# Mutations of a minibinder against a *Cesiribacter andamanensis* protein

The target is the secretion system C-terminal sorting domain-containing protein of *Cesiribacter andamanensis*, or possibly one domain of it.

Target sequence: MSVFPNPADGELNIEIDETTLKVKDGLLAGFEIHLYNNSNELVYSKKEVRNKLTIPVKQLPNGIYHLHFLHPTGSQVRHVIIQH

Starting binder sequence: SPAEDAKEVLKIMKKEFAKVKKLAKKKTKKARKLAKEAEKALKDLEKLVKELEKVKDEEKAKAMLEEVEEQAYDLFLQYMEVLKA

Folding the sequences together gives this model.
Amino acid sequence: MSVFPNPADGELNIEIDETTLKVKDGLLAGFEIHLYNNSNELVYSKKEVRNKLTIPVKQLPNGIYHLHFLHPTGSQVRHVIIQH
Amino acid sequence: SPAEDAKEVLKIMKKEFAKVKKLAKKKTKKARKLAKEAEKALKDLEKLVKELEKVKDEEKAKAMLEEVEEQAYDLFLQYMEVLKA
């Protein structure tokens, strides 16, 4: 999972390999993106079915955030800096 | 655009349903029944995408795209239930 730019100002882009989205029998499954601030408060949540997405972060305060990718086969976490 | 994004989502869901339908033919009567339910949900999703394509207000179109994405996510859950049956 690629997350860019880091630091981010206006938008945060997420790109996921299609093979990561596959479950048994070669089928695709949906996933969730959760963004938490430094106090572990959820500030963004979205259900997704496509491997490329953009998160608007212009209104989020500067700081360190935790981006969670949640999929039936497992989860991934990235630390992201938002700086305007 | 929200309309182009919604069409891309629909294309993915149709492609995945073709795989699910083929697999369901080799499975239980319950799996085939669930596949028919998923097909109905896919047709409802297609109607929503077609409605979104007619929307000129960008904020309304963005809200409808979020609904398309949520229905598609729920439809993937239905596809998985077909395969578990």
């Amino acid at each position: 999972m690629s997350v860019f730019p880091n630091p981010a100002d206006g938008e945060l882009n997420i790109e996921i390999d299609e093979t990561t989205l596959k479950v048994k029998d070669g089928l695709l499954a949906g996933f969730e993106i959760h963004l938490y601030n430094n106090s572990n408060e959820l500030v963004y949540s979205k259900k997704e079915v496509r491997n490329k997405l953009t998160i608007p972060v212009k209104q989020l305060p500067n700081g360190i955030y935790h981006l969670h990718f949640l999929h039936p086969t497992g989860s991934q976490v990235r630390h992201v800096i938002i700086q305007h | 655009s929200p309309a182009e994004d919604a069409k891309e989502v629909l294309k993915i869901m149709k492609k995945e349903f073709a795989k699910v339908k083929k697999l369901a033919k080799k499975k239980t009567k319950k799996a085939r029944k669930l596949a028919k339910e998923a097909e109905k949900a896919l047709k409802d999703l297609e109607k929503l995408v077609k409605e979104l394509e007619k929307v000129k207000d960008e904020e309304k179109a963005k809200a409808m795209l979020e609904e398309v994405e949520e229905q598609a996510y729920d439809l993937f859950l239905q596809y998985m239930e077909v395969l578990k049956a």

All structures and changes in binding described here are computed predictions, not measurements.

## E16Q and E70D

The starting design is the current lead. Its E16, on helix 1, lies against target L28 and hydrogen-bonds to that residue's backbone, while E70, on helix 3, touches target K47. With E16Q and E70D together, predicted affinity is lower. Q16 keeps the hydrogen bond and adds target L27, but D70 scarcely reaches K47, and binder F76 loses target G30 and V49. Either the neutralized charge or the shortened acid could be responsible.

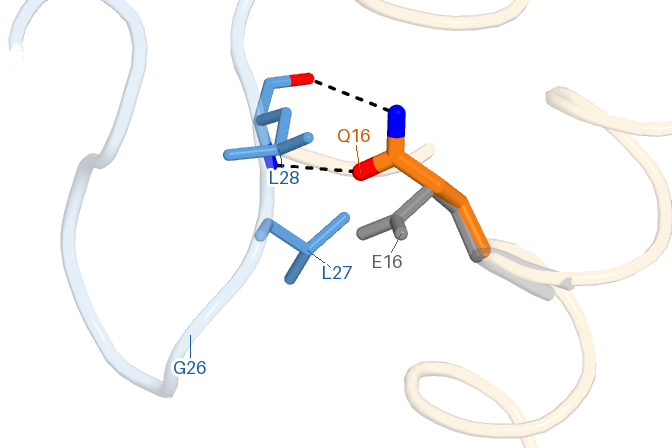
E16Q beside target G26, L27 and L28, with the old side chain gray, the new one orange and target residues blue. These views use one predicted model apiece and draw its polar contacts as dashes; the text goes by what most predictions agree on, which may be fewer bonds.

## Y73W

Binder Y73, on helix 3, covers target strand residues F31, E32 and K47 and the adjoining G30, and hydrogen-bonds to E32. Tryptophan here leaves predicted affinity about level, so tyrosine stays. W73 covers the same surface plus target E48, without the hydrogen bond, suggesting that a broad ring matters more than the hydroxyl.

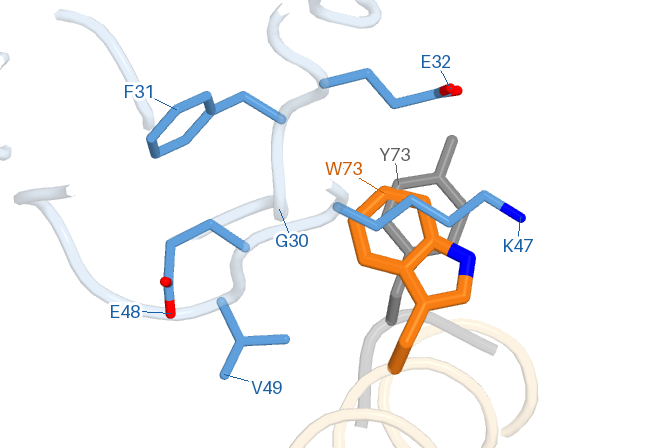
Y73W with target G30, F31, E32 and K47 to V49.

## F76Y

One turn further along, binder F76 rests on target L28, A29, G30 and V49. The tyrosine candidate is far inferior by the score. Y76 keeps these neighbors except V49. The patch is largely nonpolar, so the added hydroxyl may crowd it or shed water without finding a partner.

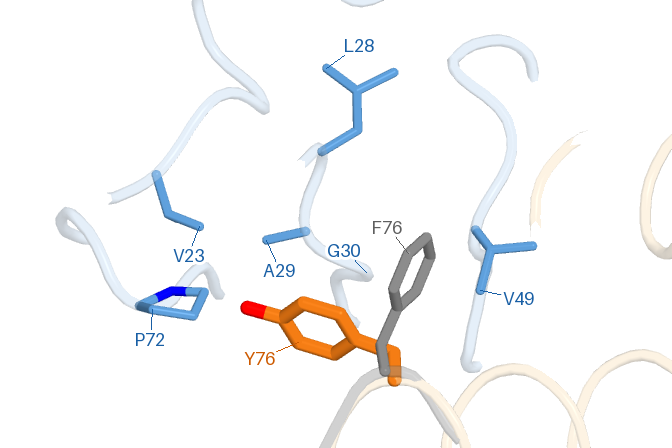
F76Y among target V23, L28 to G30, V49 and P72.

## E8D

On helix 1, binder E8 lies against target R50 and forms a salt bridge with it. Shortening it to aspartate makes little difference to the score, and the current lead stands. D8 only grazes R50. The bridge appears dispensable, perhaps because binder D5 and E69 also pair with that arginine.

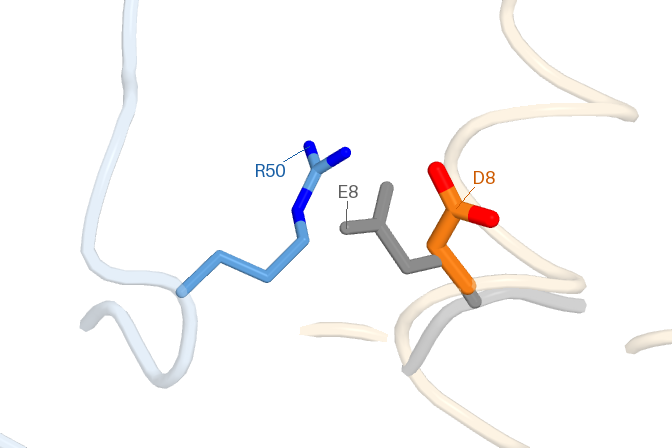
E8D next to target R50.

## L83M

Near the end of helix 3, binder L83 touches target L27. Predicted affinity is higher with methionine, and this candidate becomes the current lead. M83 meets the same leucine, so the contacts do not explain the gain, although a flexible, unbranched chain may fit it more closely.

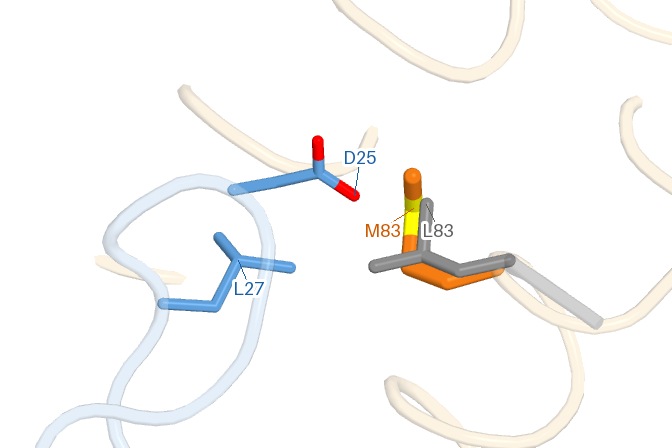
L83M near target D25 and L27.

## E66V and F76M

Both mutations fall on helix 3, where E66 only brushes target K46 and F76 sits on target L28 to G30 and V49. The pair is superior by the score and joins L83M in the current lead. V66 makes no lasting target contact, while M76 retains L28, A29 and V49. Binder K19 gains a hydrogen bond to the backbone of target G26, and binder L23 leaves target L27. Methionine plausibly adapts well to the nonpolar patch, but neither mutation can be credited alone.

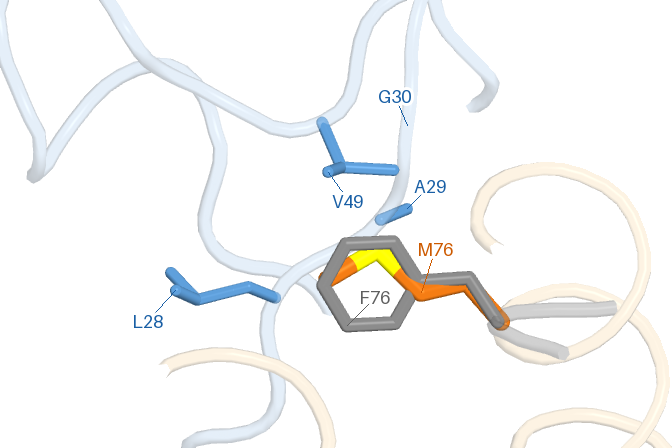
F76M against target L28, A29, G30 and V49.

## D5Y

Binder D5, early in helix 1, touches target R50 and forms a salt bridge with it. Replacing it with tyrosine lowers predicted affinity. Y5 still lies against the arginine but cannot pair with its charge, and the bond from binder K19 to target G26 also disappears. This acid seems to matter more than binder E8.

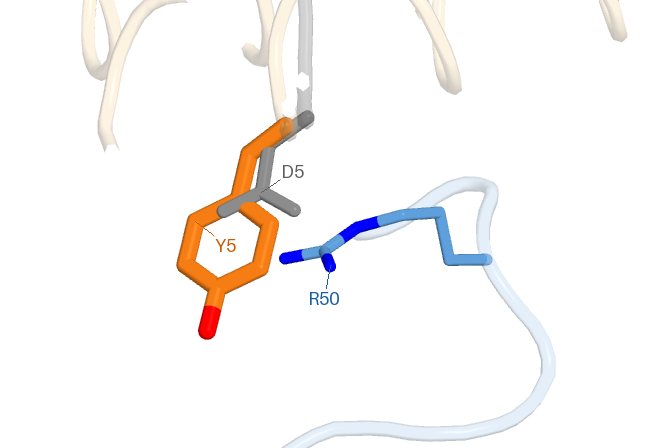
D5Y beside target R50.

## Y73F

This mutation removes the hydroxyl through which binder Y73 bonds to target E32. The candidate is comparable by the score and is not carried forward. F73 still covers target G30, F31, E32 and K47. As with tryptophan, the ring seems sufficient without the hydrogen bond.

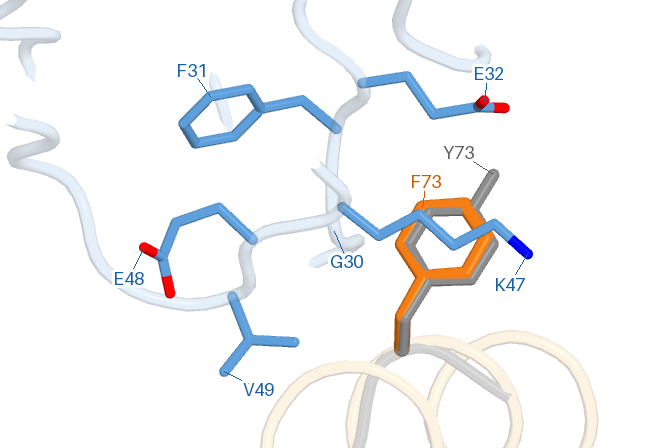
Y73F over target G30 to E32 and K47 to V49.

## E16Y and K19L

Binder E16 and K19 hydrogen-bond to the backbone of target L28 and G26, respectively, and K19 also leans on target L27. With tyrosine and leucine in their places, predicted affinity is much lower. Y16 touches L27 and L28, and L19 touches G26 and L27, but both hydrogen bonds vanish, and binder M76 loses target V49. Nonpolar contact apparently cannot replace these polar links, though each mutation's share is unknown.

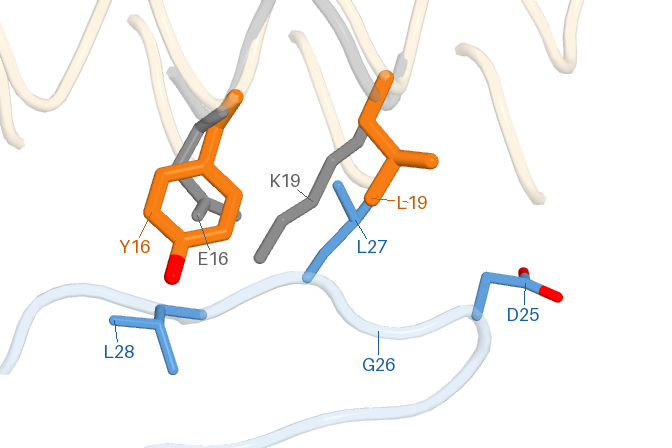
E16Y and K19L along target D25 to L28.

## E69D and Y73L

On helix 3, binder E69 forms salt bridges with target K46 and R50, despite the like charge of target E48 nearby, while Y73 spans target G30 to E32 and K47. Changing them to aspartate and leucine gives a candidate far inferior by the score. D69 retains K46 and stays near E48 but no longer reaches R50, and L73 loses E32. Shorter reach, the missing ring or both could account for the drop.

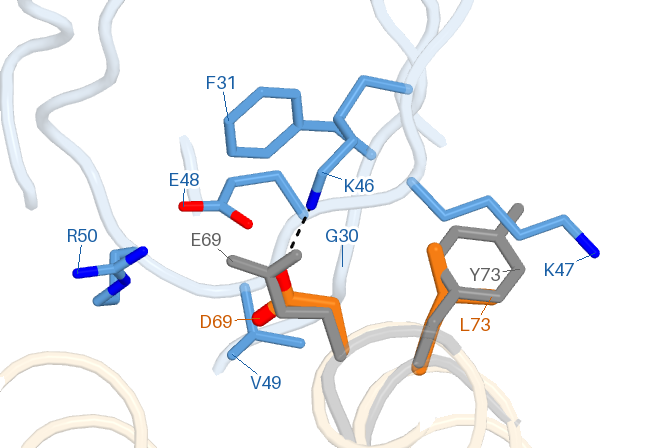
Y73L and E69D with target G30, F31 and K46 to R50.

## E16N

Here asparagine alone replaces binder E16, the backbone partner of target L28. Predicted affinity falls sharply. N16 touches only target L27, losing both the hydrogen bond and the contact with L28. Although polar, it is probably too short to span the gap.

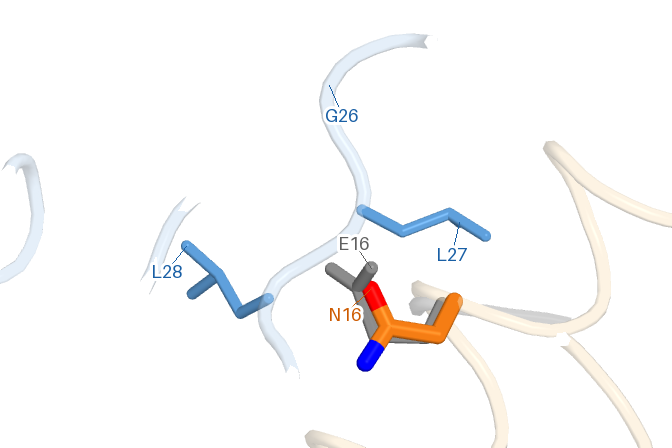
E16N near target G26, L27 and L28.

## I12T

Binder I12, on helix 1, rests against target R50. The threonine candidate is inferior by the score. T12 makes only glancing contact with target V49 and R50. Arginine has a hydrocarbon stem as well as a charged tip, and the smaller, more polar threonine probably supports that stem less well.

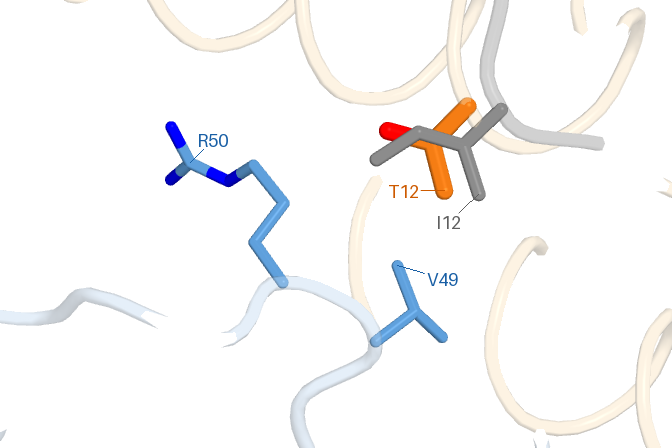
I12T beside target V49 and R50.

## E8Y and Y73S

Binder E8 pairs with target R50, and Y73 covers target G30 to E32 and K47. Putting tyrosine at 8 and serine at 73 makes predicted affinity much lower. The candidate's placement on the target is too uncertain for contacts to be assigned. Losing the ring at 73 is a plausible cause, since the bridge at 8 appeared dispensable, but a bulky Y8 could also interfere.

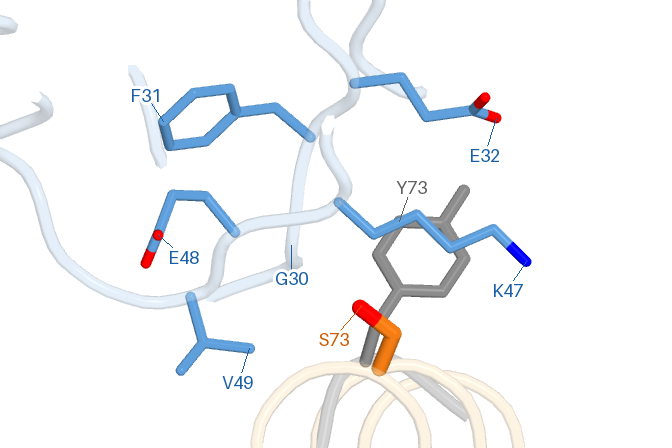
Y73S, overlaid on the earlier design's pose, with target G30 to E32 and K47 to V49.

## E16L

Leucine now replaces binder E16, which touches target L28 and bonds to its backbone. By the score, this candidate is inferior. L16 contacts target L27 and L28 without a hydrogen bond; elsewhere, binder M83 gains target D25 and binder M80 loses target P72. Retained contact with L28 may explain why leucine costs less than asparagine, while glutamate offers both that contact and the bond.

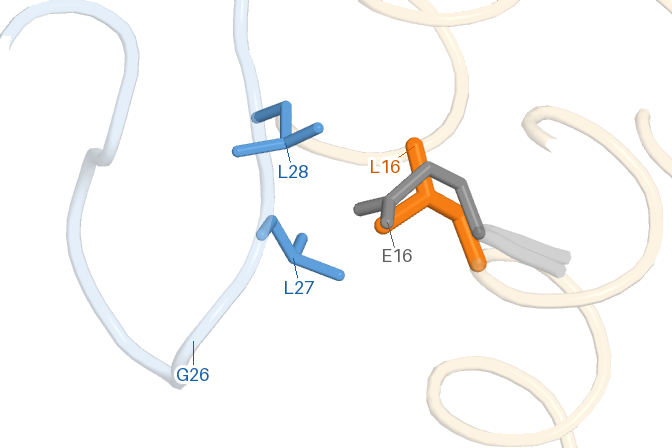
E16L against target G26, L27 and L28.

## I12R and M83I

Binder I12 supports target R50, and M83 touches target L27. With arginine and isoleucine at these positions, predicted affinity is lower. R12 forms a salt bridge with target E18 and a hydrogen bond to the backbone of target V49, while I83 shifts to target K24. Binder E8 no longer lies against R50, and L27 exchanges binder K19 and V20 for E16 and Y79. The new polar links seem not to repay the disturbed packing, though either mutation may be responsible.

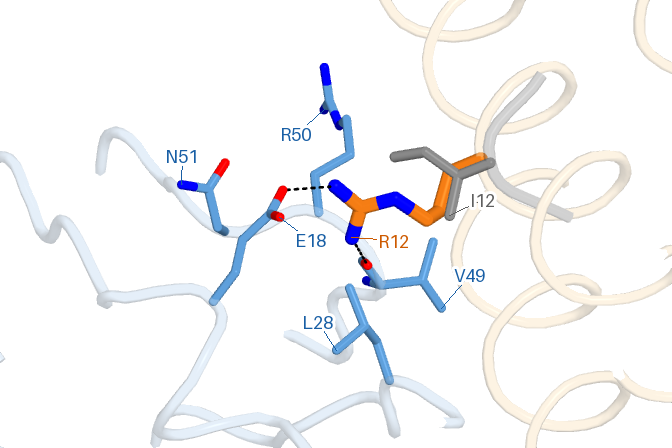
I12R among target E18, L28 and V49 to N51.

## M76Y

Binder M76, which contacts target L28, A29 and V49, is changed to tyrosine. The result is far inferior by the score. Y76 keeps all of these and adds target G30, so lost contact cannot be the explanation. Together with F76Y, this suggests that the site poorly accommodates a hydroxyl on the ring.

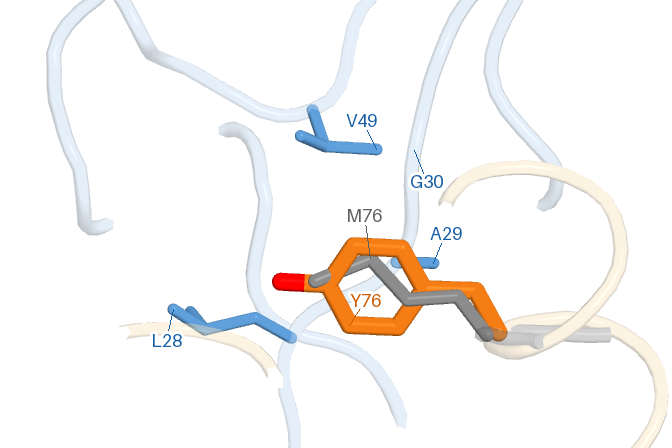
M76Y over target L28, A29, G30 and V49.

## D74Q and M76I

Binder D74 only skims target K47, whereas M76 sits on target L28, A29 and V49. Glutamine at 74 with isoleucine at 76 gives much lower predicted affinity. Q74 has no persistent target contact, and I76 keeps only A29. Binder V9 also loses target V49, and binder Y73 loses target E32. The shorter, β-branched isoleucine probably fills the patch poorly, although removing an acid near K47 may contribute.

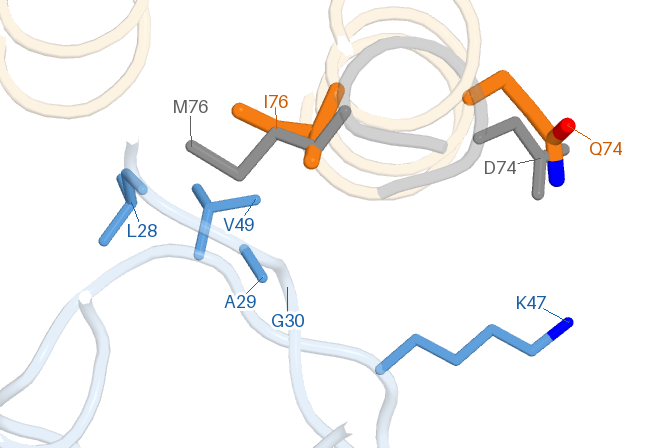
M76I and D74Q near target L28 to G30, K47 and V49.

## What the target wants from a binder

The best design carries E66V, F76M and L83M. It is superior to the start by the score, and its interface is modelled with confidence.

Final binder sequence: SPAEDAKEVLKIMKKEFAKVKKLAKKKTKKARKLAKEAEKALKDLEKLVKELEKVKDEEKAKAMLVEVEEQAYDLMLQYMEVMKA

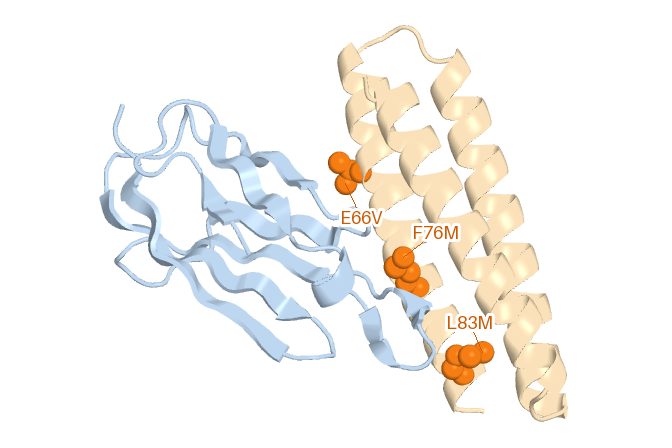
The final complex, with the target pale blue, the binder pale orange and side chains that differ from the start as orange spheres.

On helix 3, the predictions favor an aromatic ring at binder position 73, over target G30 to E32 and K47, with tyrosine, phenylalanine and tryptophan about equivalent. Position 76 suits methionine or phenylalanine against target L28, A29 and V49, and position 83 favors methionine over leucine against target L27.

On helix 1, they favor glutamate at 16, long enough to bond to the backbone of target L28. Around target R50, they favor aspartate at binder position 5 and isoleucine at 12, while either acid serves at 8. Binder K19 and E69 are worth retaining for their polar links, although they were changed only alongside other residues.

The predictions argue against tyrosine at 76, short or nonpolar replacements at 16, and threonine at 12. Less certainly, because the mutations came in pairs, they disfavor nonaromatic residues at 73 and isoleucine at 76.